The target was a DUF3515 domain-containing protein from Nocardioides.

Target sequence: MLALLLPAVLTGCSALPGGSDDLPDLTEEEAASCARLVDALPDPLAGEDLTGRDDRTASWGAIELTCGVEEPEAYDEFAACIQVRRVGWFVPDSELEDLTGDATATALTTTPYVALHVPGELRGAGVDLMLAQLARPMKAELEAGEPCR

Starting binder: SELEELIKEFEELYEKHFKPFFKKVEKEDDKLDGPDVPNDPNDPDWRGLAGLMRIYIRFQVGAYLFNRYVKKGDLKKKKEILAFLKELKKLVQ

Modelled complex:
Amino acid sequence: MLALLLPAVLTGCSALPGGSDDLPDLTEEEAASCARLVDALPDPLAGEDLTGRDDRTASWGAIELTCGVEEPEAYDEFAACIQVRRVGWFVPDSELEDLTGDATATALTTTPYVALHVPGELRGAGVDLMLAQLARPMKAELEAGEPCR
Amino acid sequence: SELEELIKEFEELYEKHFKPFFKKVEKEDDKLDGPDVPNDPNDPDWRGLAGLMRIYIRFQVGAYLFNRYVKKGDLKKKKEILAFLKELKKLVQ
Repeated sequence: MLALLLPAVLTGCSALPGGSDDLPDLTEEEAASCARLVDALPDPLAGEDLTGRDDRTASWGAIELTCGVEEPEAYDEFAACIQVRRVGWFVPDSELEDLTGDATATALTTTPYVALHVPGELRGAGVDLMLAQLARPMKAELEAGEPCR
Repeated sequence: SELEELIKEFEELYEKHFKPFFKKVEKEDDKLDGPDVPNDPNDPDWRGLAGLMRIYIRFQVGAYLFNRYVKKGDLKKKKEILAFLKELKKLVQ
């Protein structure tokens, strides 16, 4: 009679599609700006070689950039916004405090928004340098949005 | 109180040591946006400014966390952040 209590375990670990397939739609102008950004991205990024890209995303090994993301749920009017060469990035508090875990920085001062995901094992390459290196192509290819709140 | 003293110490670090340094960093940053300047942290001109930008970014993170721990009342964490910023200050001299 207790064998029916385990079905929840079988559903919890499915590989949910969370990648580019769940991204918001872009206008034609936004899609063009993302394509220009991806084409101008640095190789390497903080010493990590570029290993893949399409018209909206890029990867340097496990480091992933996505152009055209939604505002993160964790962002609120009191969140930190870290300025790097005049591009403002949101990083959740827990990821600022834990220097060894995964981190996702989201640029909120450009249109569209850009996310950079850095796995914990690559934080030592220097997320600060990554963001500094990204600033020039982001400012050149994306429209300026609202400043950080 | 000890909290008020820590806040004053943070403000003095910023005003006396970091704020003048960051004005210089912002001025040099404009030069890196030129089309003929490599976007490569291994280039000597870029690496010099990238090092300064690292200090600037670390200060922003430290300042944010210091202010958050003021709100939480975590005196130990505030002291740790100030110690970190004092070590960072040695790099801007």

All structures and binding effects described here were computed, not measured.

The first design changed the binder by Gln60→Lys/Tyr69→Leu and came out behind the start in the prediction. On helix 2, Gln60 had rested against target Ile82 and Gln83, hydrogen-bonding to the latter's backbone, whereas lysine found no steady partner. Leucine could not replace Tyr69's hydrogen bond to target Glu97. The start remained the parent sequence.

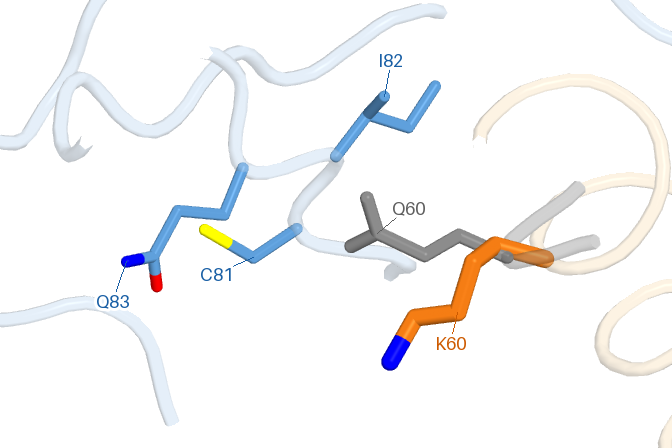
Gln60→Lys beside target Ile82 and Gln83, with the old side chain gray, the new one orange and target residues blue. Dashes in these pictures mark polar contacts in a single prediction; the text follows the consensus of the predictions, so the two can differ.

Arg54→Lys/Gln60→Ala gave a far poorer predicted binder. Arg54, also on helix 2, had formed a salt bridge with target Asp128. The design could not be placed reliably on the target, so the loss of Gln60's hydrogen-bonding amide was only a possible cause.

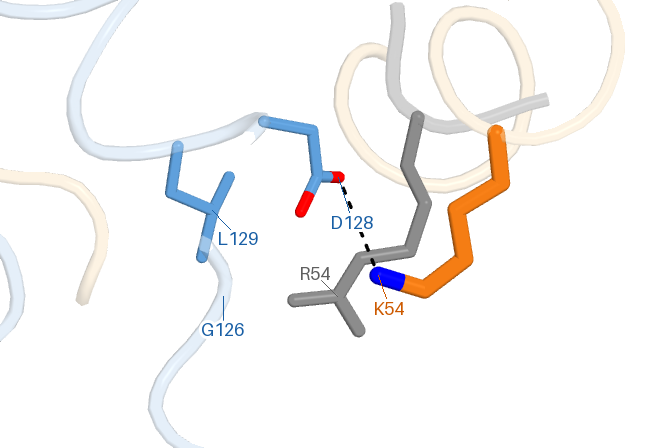
Arg54→Lys near target Asp128 and Leu129.

In the binder's loop, Val37→Leu/Asn39→Glu was expected to hurt binding. Leu37 lay against target Leu129 and Ala132, and Glu39 against target Pro44, but the old hydrogen bonds to target Arg136 and Gln133 disappeared. Binder Asp33 also lost its salt bridge to target Lys139. The new packing apparently did not compensate.

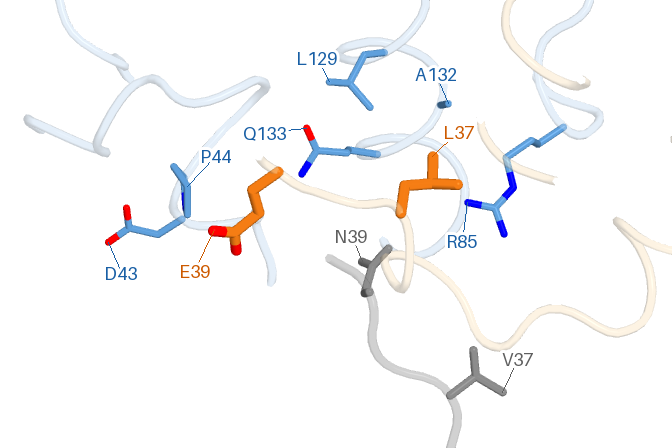
Val37→Leu/Asn39→Glu near target Pro44, Leu129 and Ala132, with the old binder overlaid on the new pose.

Asp29→Leu/Arg68→Tyr came out behind in the prediction. Salt bridges vanished from both helices: Asp29's with target Arg85 and Arg86, and Arg68's with target Asp93. The binder shifted, suggesting that these charge pairs had helped position it.

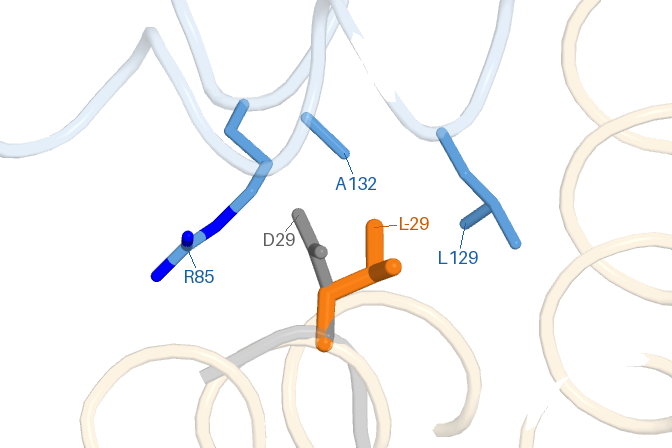
Asp29→Leu with target Arg85, Leu129 and Ala132, the old binder superimposed on the new pose.

Asp29→Glu/Arg54→Gln produced a far better predicted binder and became the parent sequence. Glu29 still leaned on target Arg85 but lacked the earlier salt bridges, while Gln54 only grazed target Asp128, the arginine's former partner. Binder Trp46 gained contact with target Arg85. These contacts did not readily explain so large a gain, and neither change could be credited alone.

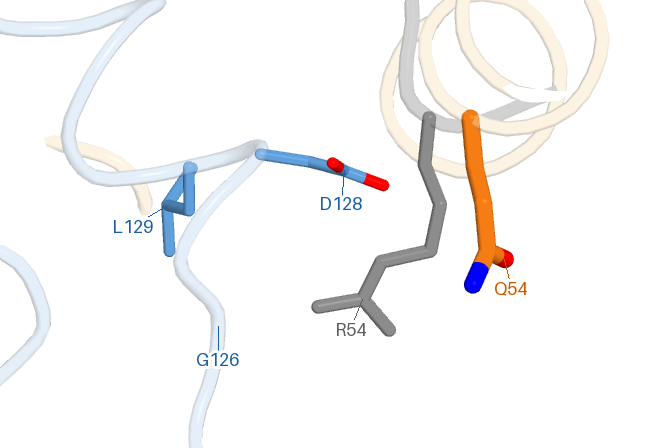
Arg54→Gln beside target Asp128 and Leu129.

On helix 1, Asp30→Tyr/Asp33→Pro was expected to hurt greatly. Asp30 had paired with target Arg86, and Asp33 with target Arg85 and Lys139. No dependable arrangement of the complex emerged, plausibly because both negative charges were gone and proline can distort a helix.

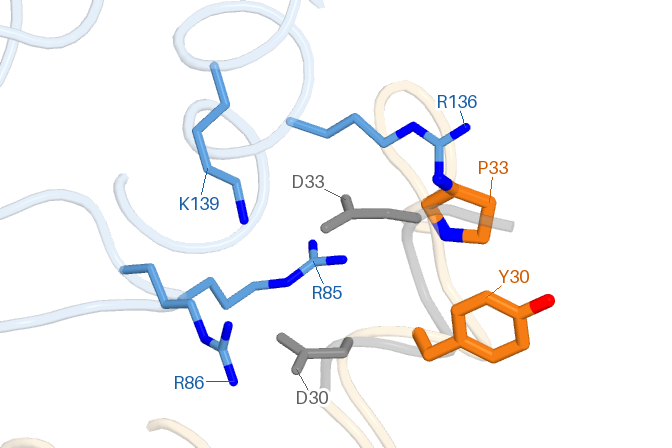
Asp30→Tyr/Asp33→Pro near target Arg85, Arg86 and Lys139.

With Glu29→Arg/Gln54→Glu, the design fell far behind in the prediction. Arg29 sat close to target Arg86, and Glu54 close to target Asp128. Each change brought like charges together, making repulsion a likely explanation.

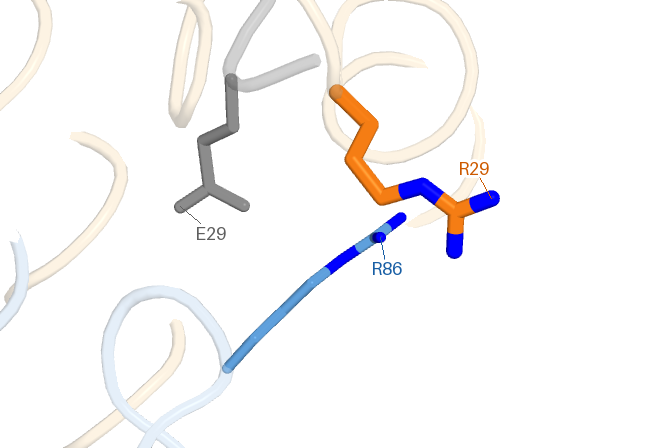
Glu29→Arg beside target Arg86, with the old binder overlaid on the new pose.

Asp30→Asn/Lys71→Glu made a poorer predicted binder. Asn30 held target Arg86 through a hydrogen bond instead of a salt bridge, and Glu71, on helix 2, lost the lysine's contact with target Phe78. Asparagine keeps aspartate's shape without its charge, so that charge may have mattered, though either change could have been responsible.

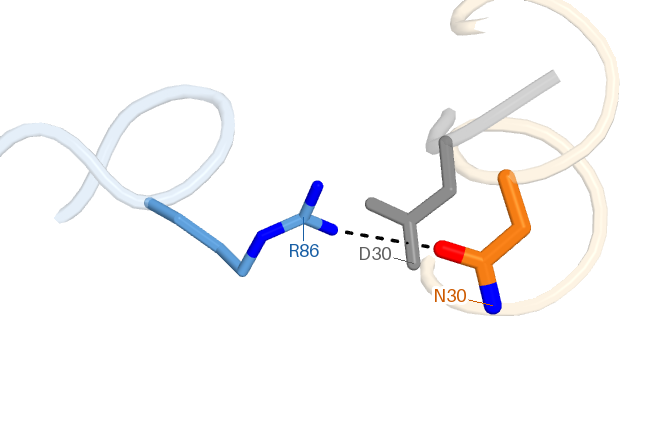
Asp30→Asn next to target Arg86.

The prediction put Asp33→Gln/Gln54→Asn far behind the parent sequence. Neutral Gln33 merely brushed target Arg85 and Lys139, where aspartate had made salt bridges. Position 54 stayed in marginal contact with target Asp128, which left the missing charge at 33 as the likelier cause.

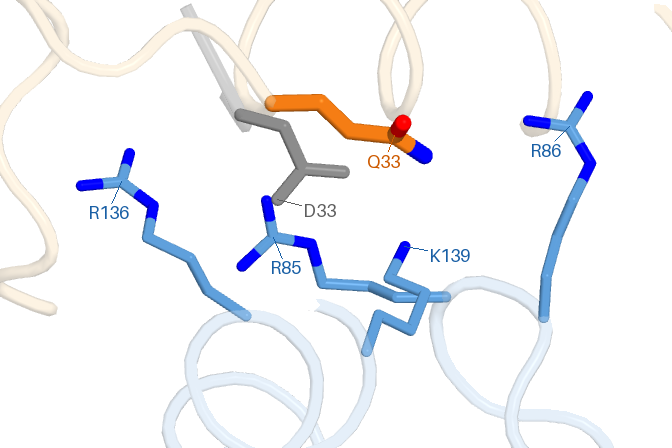
Asp33→Gln among target Arg85, Arg86, Arg136 and Lys139.

Asn39→Tyr/Tyr64→His was expected to hurt binding severely. Tyr39 lay against target Leu129 and Gln133 but gave up the asparagine's hydrogen bonding to Gln133. On helix 2, the smaller His64 kept a hydrogen bond to target Asp93 yet no longer reached target Leu96. Both losses may have contributed.

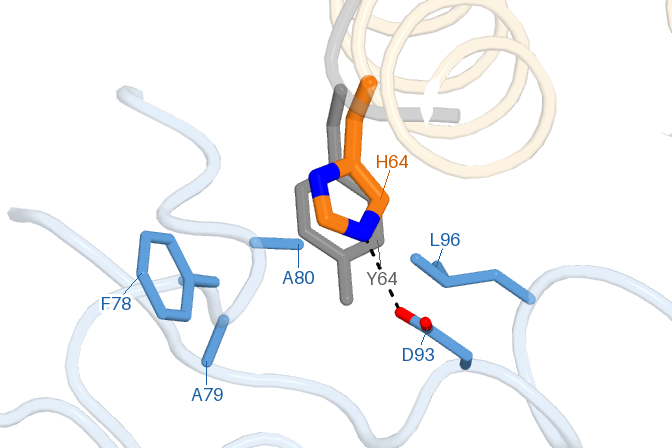
Tyr64→His near target Ala79, Ala80, Asp93 and Leu96.

Asp33→Tyr/Tyr64→Asn yielded a much poorer predicted binder. Tyr33 touched target Arg85 and made a backbone hydrogen bond to it, but could not form salt bridges. Asn64 engaged only target Ala80, whereas the tyrosine had also spanned target Ala79, Asp93 and Leu96. The design probably suffered from reduced charge pairing and surface coverage.

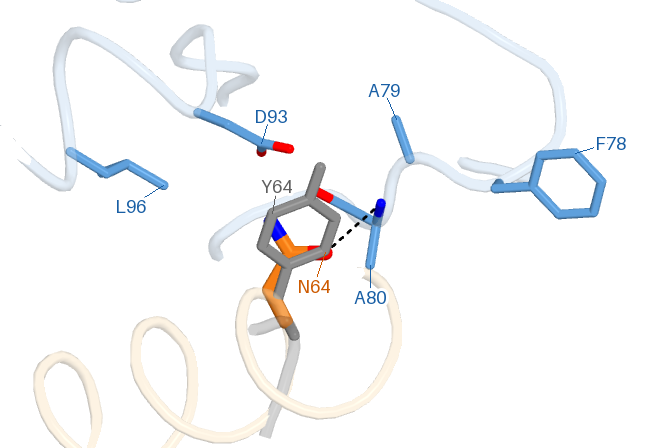
Tyr64→Asn near target Ala80, Asp93 and Leu96.

Leu32→Met/Val61→Ile came out about level in the prediction and was not carried forward. On helix 1, Met32 kept the backbone hydrogen bond to target Arg136 and traded packing against target Arg85 for another such bond. On helix 2, Ile61 met target Ile82 and Leu96 just as valine had. Both sites appeared to tolerate a similar hydrophobic residue.

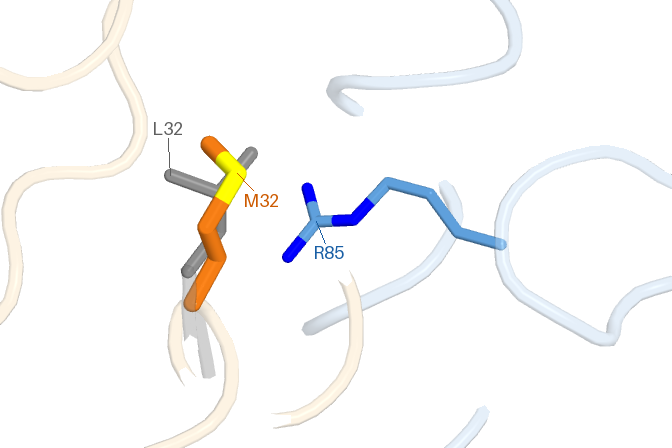
Leu32→Met beside target Arg85.

Pro41→Asp/Tyr64→Ala was expected to hurt. In the loop, Asp41 kept the proline's contact with target Gln133 but not with target Leu129. Ala64 reached only target Ala80 and could not hydrogen-bond to target Asp93, again suggesting that tyrosine's size and hydroxyl suited this surface.

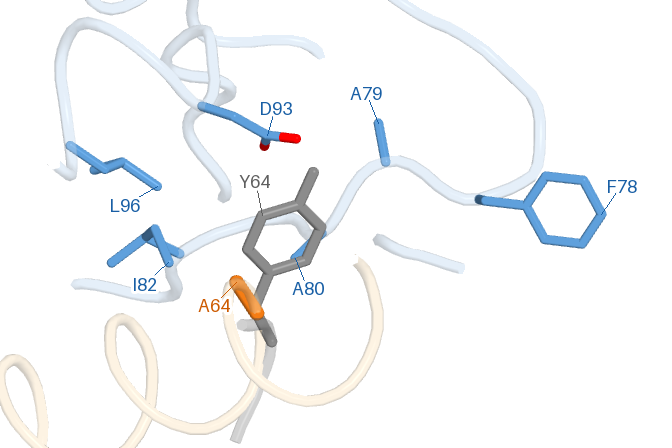
Tyr64→Ala near target Ala80, Asp93 and Leu96.

Asp30→Ala/Trp46→Arg landed far behind in the prediction, without a trustworthy binding position. Trp46, on helix 2, had covered target Arg85, Leu129, Ala132 and Gln133. Replacing its broad ring with a positive charge near a target arginine was plausibly costly, as was removing Asp30's salt bridge.

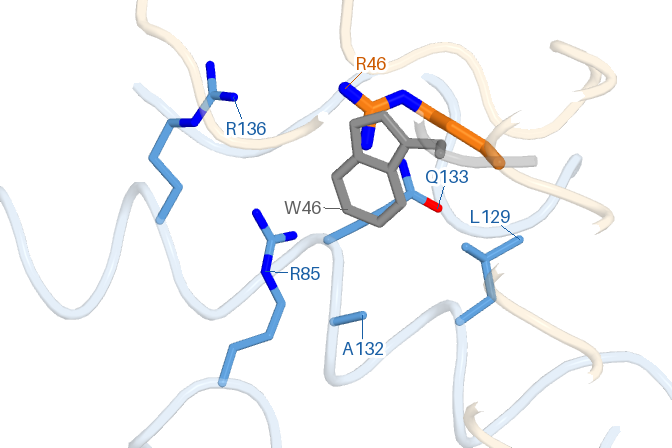
Trp46→Arg among target Arg85, Leu129, Ala132 and Gln133.

The design carrying Trp46→Gln/Val61→Phe was a far poorer predicted binder. Its placement on the target was uncertain, so any explanation was tentative. Glutamine offered much less nonpolar surface than tryptophan, and phenylalanine may have been too bulky beside target Ile82 and Leu96.

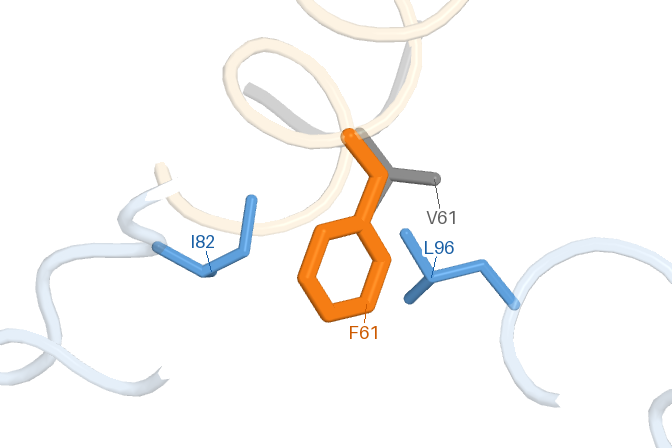
Val61→Phe near target Ile82 and Leu96, with the variant laid onto the earlier design's pose.

Gly34→Asp/Asn39→Asp came out ahead in the prediction and became the parent sequence. In the loop, Asp39 exchanged hydrogen bonds with target Gln133 for salt bridges with target Arg85 and Arg136, while Asp34 preserved the glycine's backbone bond to Arg136. Binder Gln54 also gained a hydrogen bond to target Asp128. Extra negative charge beside the arginines probably helped, although the two changes were not separated. Charge alone seemed insufficient, since the longer Glu39 had not formed these bridges in an earlier design.

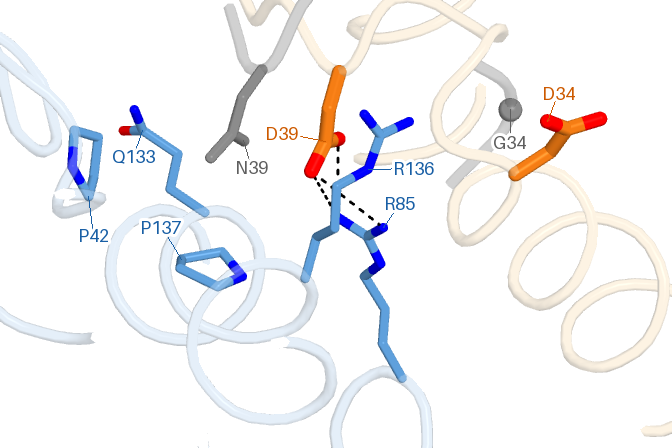
Gly34→Asp/Asn39→Asp near target Arg85, Gln133 and Arg136.

Asp33→Tyr/Pro41→Asn was expected to hurt greatly. The salt bridges from position 33 disappeared, neighboring Leu32 lost its hold on target Arg85 and Arg136, and Asn41 scarcely reached target Gln133. New bridges from binder Glu29 and Arg58 to target Arg85 and Asp128, respectively, apparently could not make up the difference.

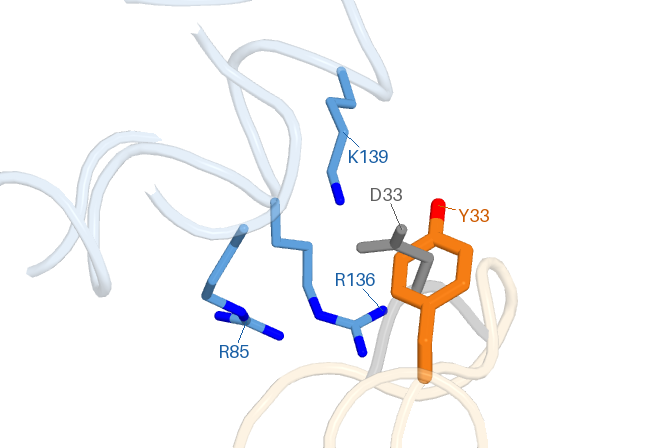
Asp33→Tyr beside target Arg85, Arg136 and Lys139.

The best design overall carried Asp29→Glu/Gly34→Asp/Asn39→Asp/Arg54→Gln. It was a far better predicted binder than the start, with a confidently modelled interface.

Final binder: SELEELIKEFEELYEKHFKPFFKKVEKEEDKLDDPDVPDDPNDPDWRGLAGLMQIYIRFQVGAYLFNRYVKKGDLKKKKEILAFLKELKKLVQ

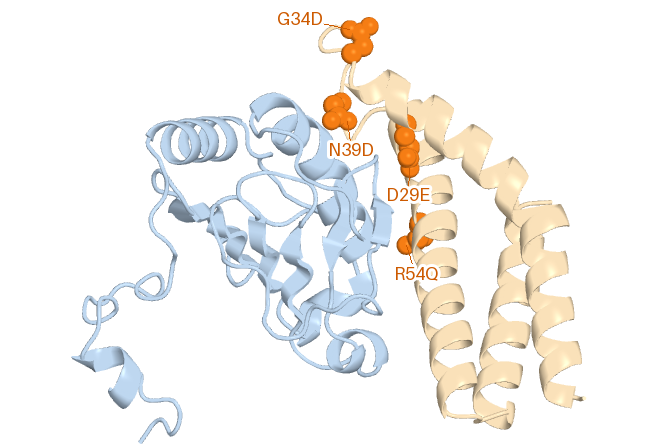
The final complex, with the target pale blue, the binder pale orange and side chains that differ from the start as orange spheres.

The predictions favored a binder that presented negative charge to the target's basic patch of Arg85, Arg86, Arg136 and Lys139. Aspartates at binder positions 30, 33 and 39 supplied the salt bridges, supported by backbone hydrogen bonds from positions 32, 34 and 37. Asp34 and Asp39 were favored as a pair, as were Glu29 and Gln54, whose gain showed that more salt bridges did not always mean better predicted binding.

Along helix 2, the favored binder used large aromatics to cover the target: Trp46 over target Leu129, Ala132 and Gln133, and Tyr64 over target Ala79, Ala80, Asp93 and Leu96. Position 61 suited a compact branched residue, valine or isoleucine. Binder Gln60, Arg68 and Tyr69 provided polar links to the target's Gln83 backbone, Asp93 and Glu97, respectively.

The predictions disfavored neutralizing binder Asp30 or Asp33, replacing Trp46 or Gln60, shrinking Tyr64, and placing like charges beside target Arg86 or Asp128. Because every design changed two residues together, each of these single-position preferences remained an inference.